# Side-chain changes in a minibinder against thioredoxin-dependent peroxiredoxin

The starting design was an 83-residue helical minibinder that rested mainly through its third and fourth helices on the target, a thioredoxin-dependent peroxiredoxin.

Starting design: GVYELIDELEEEEDEEEREEILREIFEELEKKVEEKGDNKVAKIQFEKMALNFLTVPGKQSHEEFIDDLRWHVKNFMRDFGLQ

Target: MDLEFDVVELEAADHVEEGEQAPDFTRPLVNDEYWEDVALSELTEEGPVVLVFYPMDGAFPATYIWNELRDRDFADYDGTVVGLSISSPYEHKTFIEERDVSFRFFSDPANGVAEAYGIVNDLDGMTGVREPRPATFVLDEDRTVRYAWVAGEWPDFPEYDELEAAVERVV

Modelled complex:
Amino acid sequence: MDLEFDVVELEAADHVEEGEQAPDFTRPLVNDEYWEDVALSELTEEGPVVLVFYPMDGAFPATYIWNELRDRDFADYDGTVVGLSISSPYEHKTFIEERDVSFRFFSDPANGVAEAYGIVNDLDGMTGVREPRPATFVLDEDRTVRYAWVAGEWPDFPEYDELEAAVERVV
Amino acid sequence: GVYELIDELEEEEDEEEREEILREIFEELEKKVEEKGDNKVAKIQFEKMALNFLTVPGKQSHEEFIDDLRWHVKNFMRDFGLQ
């Protein structure tokens, strides 16, 4: 049997753009040991930040995105790479353990950060659940957006070579 | 079953055969979803999973691809009661 595939075009998003200051936020930031509330501005004060939005830990893009970033040695860049999704801190802990992930993840179950960034997605078919559409932002130390990619269709992924180049420009 | 097909896919080296086995895996999953009845969420999540695995560019190694596939298929079957 030959399965047919229909790429779903997403509505244009009025998202945060290059040159703008990205909205600050404070959310639980989860690592392989514990979590605590961290402000995005605390991370950017330490150096550039790659902020990666994805729907949730169980969604297909999650493992693919994080495998790609691992394979490209993003954990070794001088900046900080963090994810953000609607998964709870408990789910993030499980995801980190099961997928052997070396990155940290913000937990935003109410999806308020995605709303502030203009990247809410509502195509998962789950009643009452809204999530971030896949997006990647590179932020400098002033929290200014130096690179922005936001999914225009489903499935969609950034050009990872372009992302790497953007990261190299800010570190 | 589905897991035996994933084991077969892991051991297969021919790209044409890999594509055929992968499609067979999702055909078997589709059958399970349809047998479960009218669960619209399961159907949508199945279609998203199938679309991603059948159309994602082959940037990952075969080993990573199989590891992802096992993880997502296992969770999908557990989460929708298809085990």
């Amino acid at each position: 049997m030959d399965l047919e595939f229909d790429v779903v075009e997403l509505e244009a998003a009025d998202h945060v753009e290059e040159g703008e200051q990205a909205p600050d936020f404070t959310r639980p930031l989860v690592n392989d040991e514990y979590w605590e509330d961290v402000a995005l501005s605390e991370l950017t004060e330490e150096g550039p930040v790659v902020l990666v939005f994805y729907p949730m830990d169980g969604a297909f893009p999650a493992t693919y995105i994080w495998n790609e970033l691992r394979d490209r040695d993003f954990a070794d860049y001088d900046g900080t790479v963090v994810g953000l999704s609607i998964s709870s801190p408990y789910e993030h802990k499980t995801f980190i353990e099961e997928r052997d992930v070396s990155f940290r993840f913000f937990s935003d179950p109410a999806n308020g950060v995605a709303e502030a960034y203009g990247i809410v997605n509502d195509l998962d078919g789950m009643t009452g659940v809204r999530e971030p559409r896949p997006a990647t932002f590179v932020l400098d130390e002033d929290r200014t957006v130096r690179y922005a990619w936001v999914a225009g269709e489903w499935p969609d992924f950034p050009e990872y070579d372009e992302l790497e180049a953007a990261v190299e420009r800010v570190v | 079953g589905v897991y035996e097909l994933i084991d077969e896919l892991e051991e297969e080296e021919d790209e044409e055969e890999r594509e055929e086995i992968l499609r067979e895996i999702f055909e078997e999953l589709e059958k399970k979803v349809e047998e479960k009845g009218d669960n619209k969420v399961a159907k949508i999540q199945f279609e998203k999973m199938a679309l991603n695995f059948l159309t994602v560019p082959g940037k990952q190694s075969h080993e990573e691809f199989i590891d992802d596939l096992r993880w997502h298929v296992k969770n999908f079957m557990r989460d929708f009661g298809l085990q």

On binder helix 3, Lys48, Leu51 and Asn52 met target loops bearing Phe5, Phe60, Leu123 and Trp154. On helix 4, Asp67 and Asp68 formed salt bridges with target Arg99, while the binder's Trp71 and His72 lay against target Thr63. Helix 2 reached the target's N-terminus.

Nothing was measured in a lab: the structures were predicted, and each outcome was judged from a computed score for the interface. Each design was compared with the incumbent, the best one up to that point.

## Arg23 to Tyr and Ile44 to Arg

This design was predicted to bind more tightly and became the incumbent. On helix 2, Arg23 had only grazed the target, whereas the tyrosine settled against target Leu3. On helix 3, Arg44 traded isoleucine's contact with target Gly125 for a hydrogen bond to the backbone of target Leu123. Binder Lys48 also gained a salt bridge to target Asp124. Either change could have supplied the benefit.

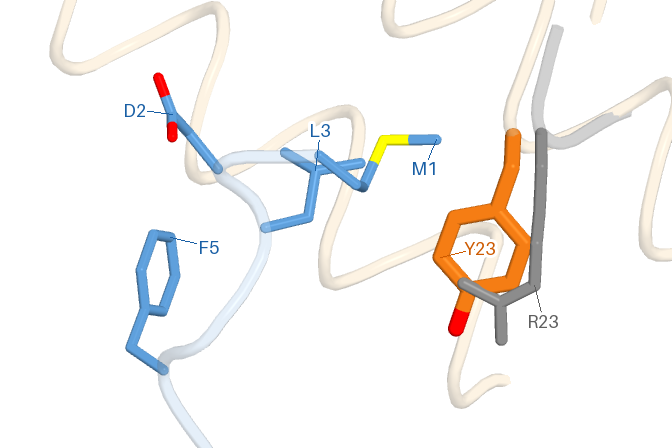
Arg23 to Tyr, with the old side chain gray, the new one orange, and target Met1, Asp2, Leu3 and Phe5 blue. Only one of the repeated predictions is pictured each time, with dashes for its possible hydrogen bonds; the text goes by what most predictions agree on, which may be fewer bonds.

## Leu51 to Ala and Asp67 to Glu

Predicted affinity was lower, and the pair was dropped. Leu51 had nestled among target Phe5, Asp6, Trp154 and Pro155, a patch that alanine scarcely reached. Glu67 kept its charge but lost the salt bridge to target Arg99. Both losses plausibly mattered.

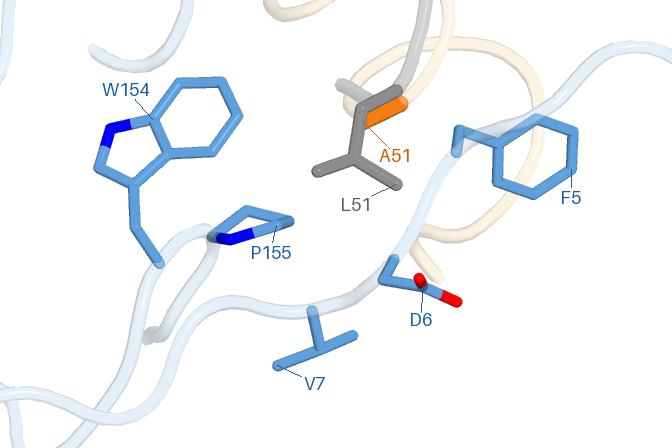
Leu51 to Ala among target Phe5, Asp6, Trp154 and Pro155.

## Tyr23 to Arg and Glu30 to Leu

The score was essentially unchanged, so the incumbent stayed. Arg23 replaced packing against target Leu3 with a hydrogen bond to its backbone. Leu30, also on helix 2, reached target Met1, where glutamate had made no lasting contact.

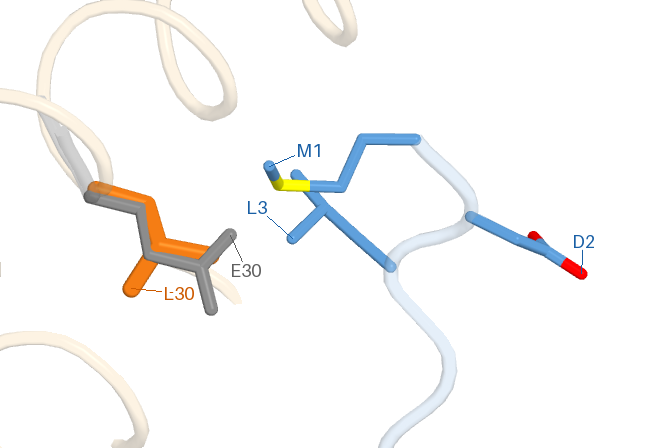
Glu30 to Leu near target Met1, Asp2 and Leu3.

## Tyr23 to Val, Glu47 to Leu and Met49 to Val

The calculation strongly disfavored this design. Val23 touched target Met1 instead of Leu3. On helix 3, Leu47 kept glutamate's contact with target Phe5, but the shorter Val49 lost methionine's contact with target Phe60. Binder Arg44 also lost its hydrogen bond. Valine suits helices poorly, which may have added to the cost.

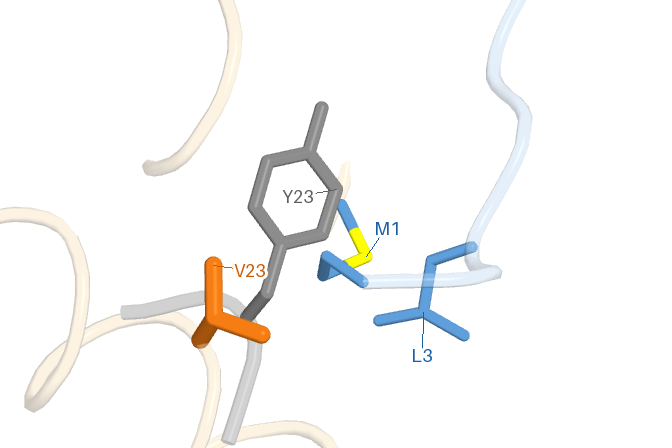
Tyr23 to Val beside target Met1 and Leu3.

## Tyr23 to Val and Asp68 to Trp

This pair was predicted to bind far more weakly. The binder could not be placed reliably, leaving no new contacts to read. Tyr23 had touched target Leu3, while Asp68 had bonded to target Thr63, Asn67 and Arg99. A bulky, uncharged tryptophan probably could not sustain that polar network.

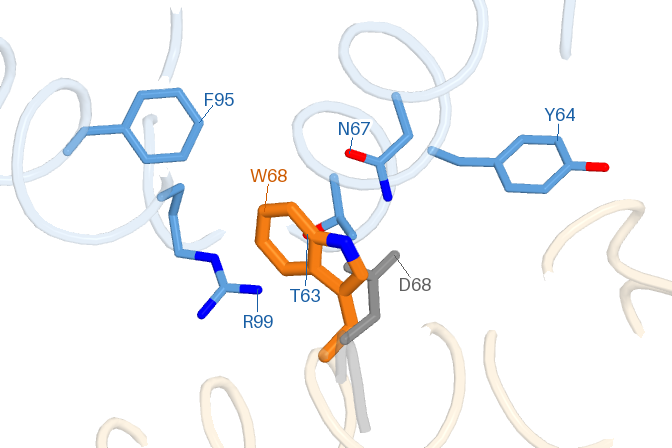
Asp68 to Trp with target Thr63, Asn67 and Arg99.

## Tyr23 to Ser and Trp71 to Gln

The design was far inferior by the score, and its placement on the target was uncertain. Two aromatic side chains had gone: Tyr23 from target Leu3, and Trp71 from target Thr63, Phe95, Glu98 and Arg99. Smaller polar residues presumably could not cover the same surface.

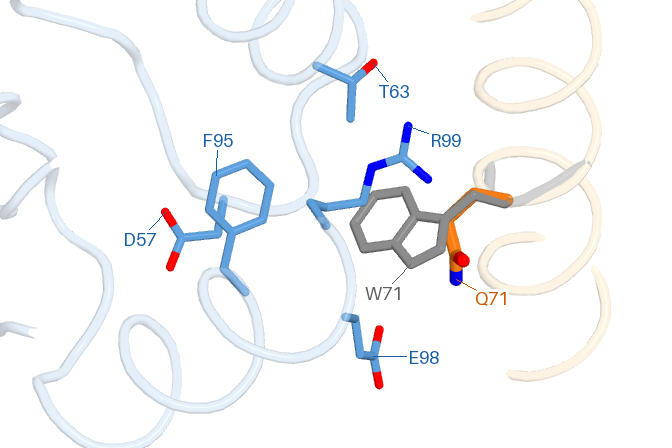
Trp71 to Gln, laid onto the incumbent's pose, near target Thr63, Phe95, Glu98 and Arg99.

## Phe26 to Tyr and Glu47 to Trp

Predicted affinity fell. Tyr26 on helix 2 only brushed target Leu3, as phenylalanine had, and Trp47 lay against target Phe5, as glutamate had. The contacts did not explain the decline.

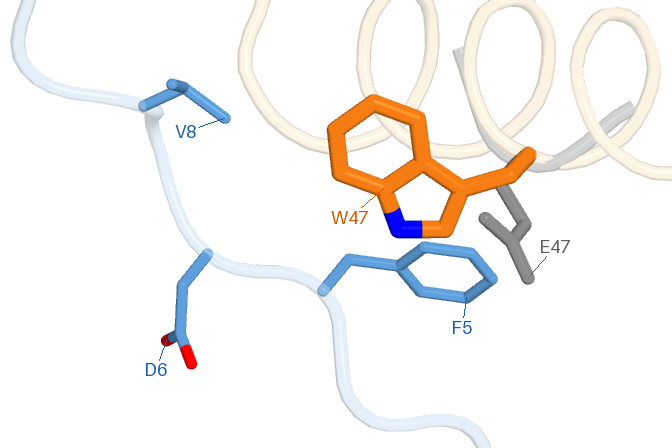
Glu47 to Trp beside target Phe5, Asp6 and Val8.

## Pro57 to Tyr and His72 to Phe

The calculation disfavored these changes. In the loop after helix 3, Tyr57 gave up proline's contact with target Phe157. Phe72 lay against target Ala59, Phe60 and Thr63, but without histidine's ring nitrogens it could not hydrogen-bond to that threonine. The added packing apparently did not repay the losses.

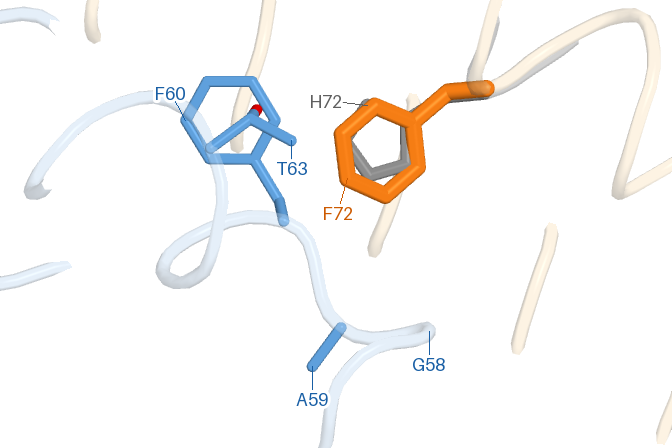
His72 to Phe against target Ala59, Phe60 and Thr63.

## Lys48 to Phe and Trp71 to Tyr

Binding was predicted to be much weaker. Lys48 had used its hydrocarbon stem for packing and its charged tip to bond with the target's Leu123 backbone and Asp124. Phenylalanine kept only part of the packing. Tyr71 still hydrogen-bonded to target Glu98, but its smaller ring left target Thr63 and Phe95. An aromatic ring alone seemed insufficient, though the two effects could not be separated.

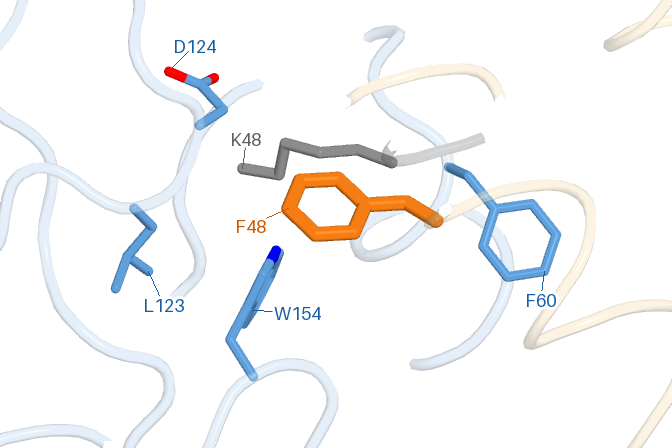
Lys48 to Phe among target Phe60, Leu123, Asp124 and Trp154.

## Asn52 to Phe, Thr55 to Ile and Lys74 to Asp

This design was superior by the score, and all three changes were carried forward. Asn52 had touched only target Phe60, whereas phenylalanine also reached target Pro61, Tyr64, Pro155 and Phe157, a cluster of rings well suited to a nonpolar partner. One helical turn along, Ile55 firmed up a glancing contact with target Pro155. Position 74 on helix 4 made no steady contact either way, so better hydrophobic packing was the likeliest explanation.

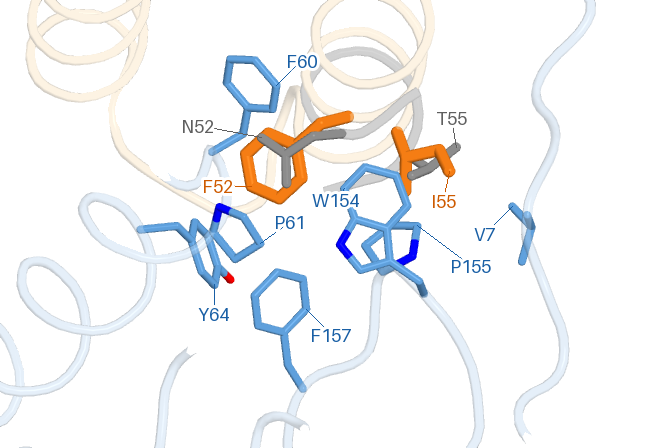
Asn52 to Phe and Thr55 to Ile with target Phe60, Pro61, Tyr64, Pro155 and Phe157.

## Glu27 to Leu, Glu30 to Ile and Asp68 to Ile

Predicted affinity was far lower than the new incumbent's. On helix 2, Leu27 gained packing against target Met1 and Leu3, and Ile30 stayed against that methionine. Ile68 touched target Thr63 and Tyr64 but surrendered aspartate's hydrogen bonds and salt bridge. That loss probably outweighed the extra nonpolar contact.

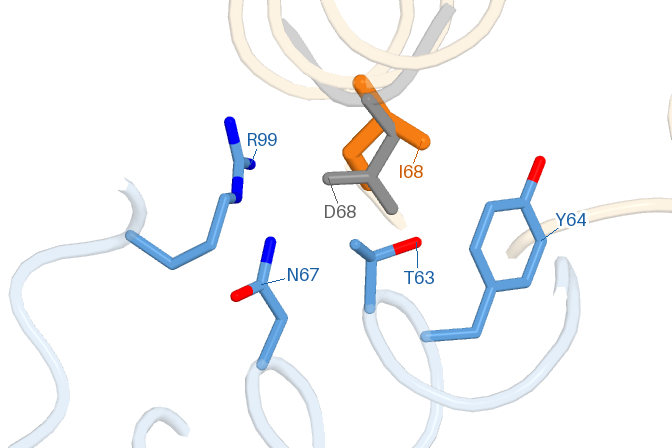
Asp68 to Ile near target Thr63, Tyr64, Asn67 and Arg99.

## Phe53 to Tyr, Ile55 to Thr and Glu64 to Asp

The combination was inferior by the score. On helix 3, Tyr53 lost a faint contact with target Phe60, and Thr55 loosened the packing against target Pro155. On helix 4, Asp64 gained a salt bridge to target Arg70, so suspicion fell on the two helix 3 changes.

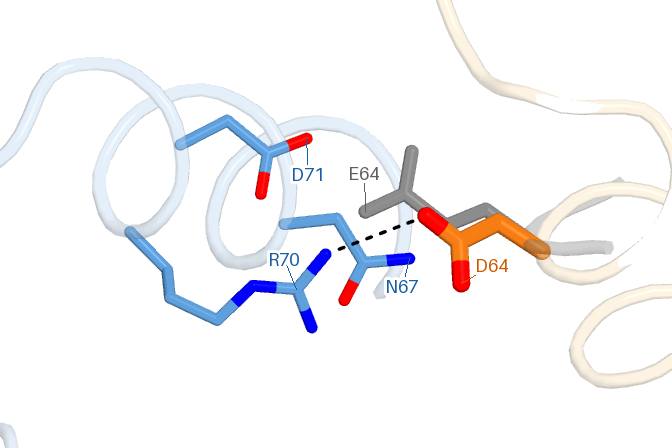
Glu64 to Asp beside target Asn67, Arg70 and Asp71.

## Ile6 to Leu and Glu64 to Asp

The calculation showed no clear preference, and neither change was kept. Position 6 on helix 1 stayed off the interface. Asp64 again paired with target Arg70 but, like glutamate, sat near the negative charge of target Asp71. The new salt bridge brought no evident gain.

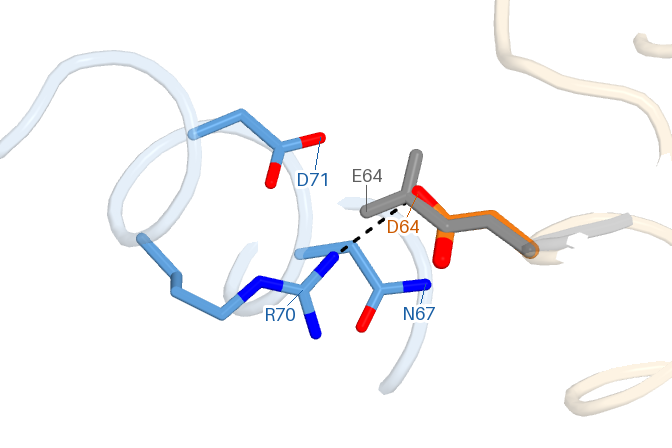
Glu64 to Asp with target Asn67, Arg70 and Asp71.

## Leu51 to Trp, Phe52 to Trp and Asp67 to Gln

This design was predicted to bind much more weakly. Trp51 kept target Phe5 but exchanged target Asp6 and Trp154 for Pro155. Trp52 retained phenylalanine's partners, while neutral Gln67 lost the salt bridge to target Arg99. Binder Asp68 and Trp71 each lost an interaction with target Thr63, suggesting that the larger rings or the missing charge had unsettled helix 4.

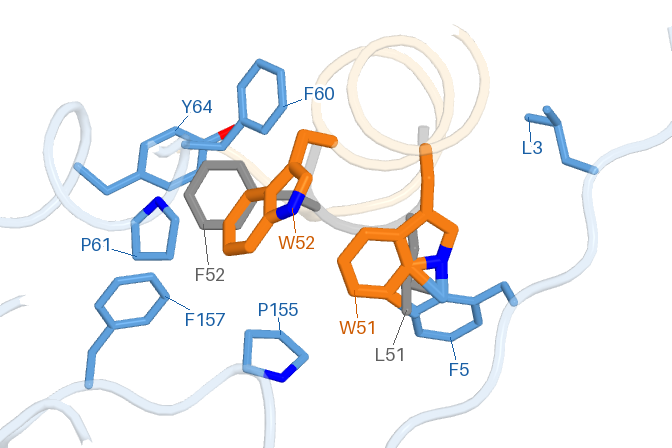
Leu51 to Trp and Phe52 to Trp among target Phe5, Phe60, Tyr64, Pro155 and Phe157.

## Leu51 to Lys, Leu54 to Phe and His62 to Phe

Predicted affinity was about level, and the incumbent remained. Of leucine's partners, Lys51 kept only target Phe5. Nearby, Phe54 lay against target Met1 and Phe5, where Leu54 had made only light contacts, and this may have compensated. Position 62 on helix 4 had no steady partner before or after.

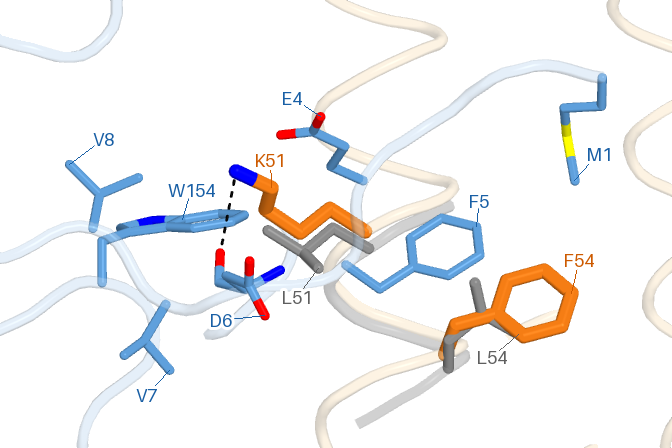
Leu51 to Lys and Leu54 to Phe near target Met1, Phe5, Asp6 and Trp154.

## Leu9 to Met and Leu54 to Met

The pair was comparable by the score and was not kept. Position 9 on helix 1 stayed out of contact. Flexible Met54 reached target Phe5, but binder Glu47 lost its contact with that ring, so gains and losses may have cancelled.

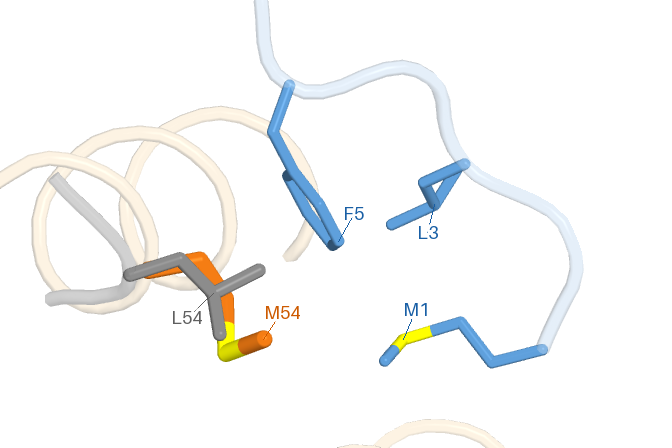
Leu54 to Met beside target Met1, Leu3 and Phe5.

## Pro57 to Phe and Glu64 to Asp

The calculation favored this design, which became the incumbent. Asp64 paired with target Arg70 and leaned on target Asn67. Position 57 had no steady contact before or after, but binder Val56 now reached target Phe157, and binder Gln60 hydrogen-bonded to target Glu68. Since Asp64 had brought no gain earlier, replacing the rigid proline may have let the loop settle better, perhaps in concert with the aspartate.

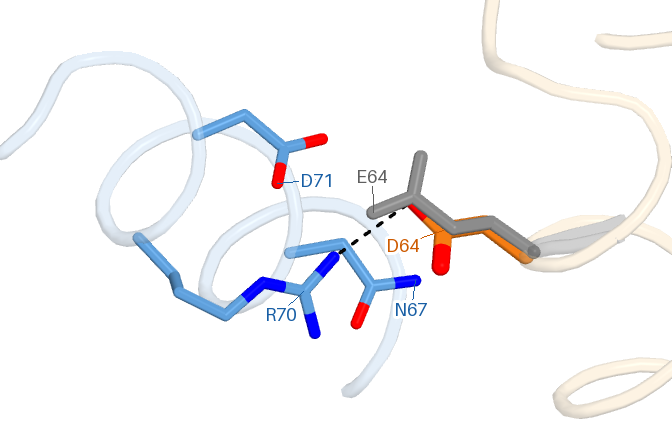
Glu64 to Asp near target Asn67, Arg70 and Asp71.

## Leu51 to Ile and Asp68 to Glu

Predicted affinity was much lower, and the incumbent stood. Ile51, branched close to the backbone, kept target Phe5 but lost target Asp6 and Val7. The binder's Glu68 retained all of aspartate's interactions, yet binder Gln60 lost hydrogen bonds to target Tyr64 and Asn67, and binder Asp67 lost one to target Arg99. Even these conservative changes may have shifted the surrounding fit.

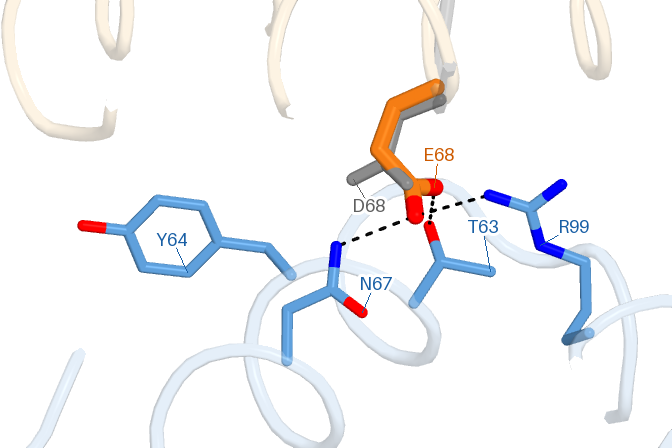
Asp68 to Glu with target Thr63, Tyr64, Asn67 and Arg99.

## The final design

The best design carried Arg23 to Tyr, Ile44 to Arg, Asn52 to Phe, Thr55 to Ile, Pro57 to Phe, Glu64 to Asp and Lys74 to Asp. It was predicted to bind far more tightly than the start, with a confidently modelled interface.

Final sequence: GVYELIDELEEEEDEEEREEILYEIFEELEKKVEEKGDNKVAKRQFEKMALFFLIVFGKQSHEDFIDDLRWHVDNFMRDFGLQ

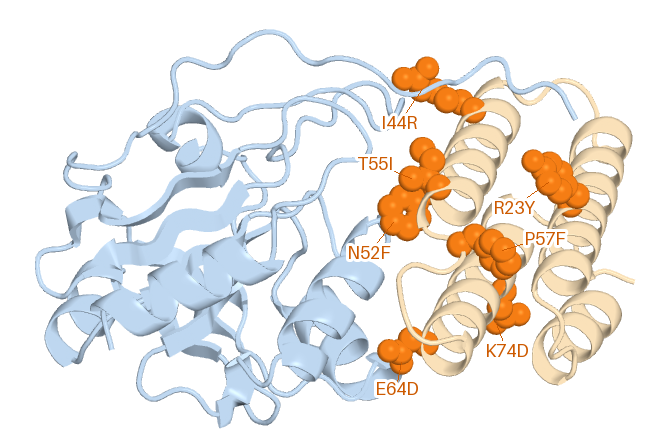
The final complex, with the target pale blue, the binder pale orange and the side chains that differ from the start as orange spheres.

## What this target wants from a binder

Because changes always came in groups, preferences at single positions remained inferences. On binder helix 3, the predictions favored phenylalanine at 52, within the target's Phe60, Tyr64 and Phe157 cluster, and nonpolar isoleucine at 55 against target Pro155. They also favored lysine at 48, which combined packing with a bond to the target's Leu123 backbone. Leucine suited position 51 beside target Phe5, although lysine was tolerated alongside binder Phe54.

On helix 4, the predictions favored short acidic side chains at 67 and 68 facing target Arg99, with tryptophan at 71 and histidine at 72 providing both packing and hydrogen bonds. Binder Asp64, facing target Arg70, was favored only together with Phe57.

The designs to avoid, by these predictions, were those that replaced the binder's Lys48, Asp67, Asp68, Trp71 or His72, even with similar residues. Extra nonpolar contact with the target's N-terminus gave no dependable gain.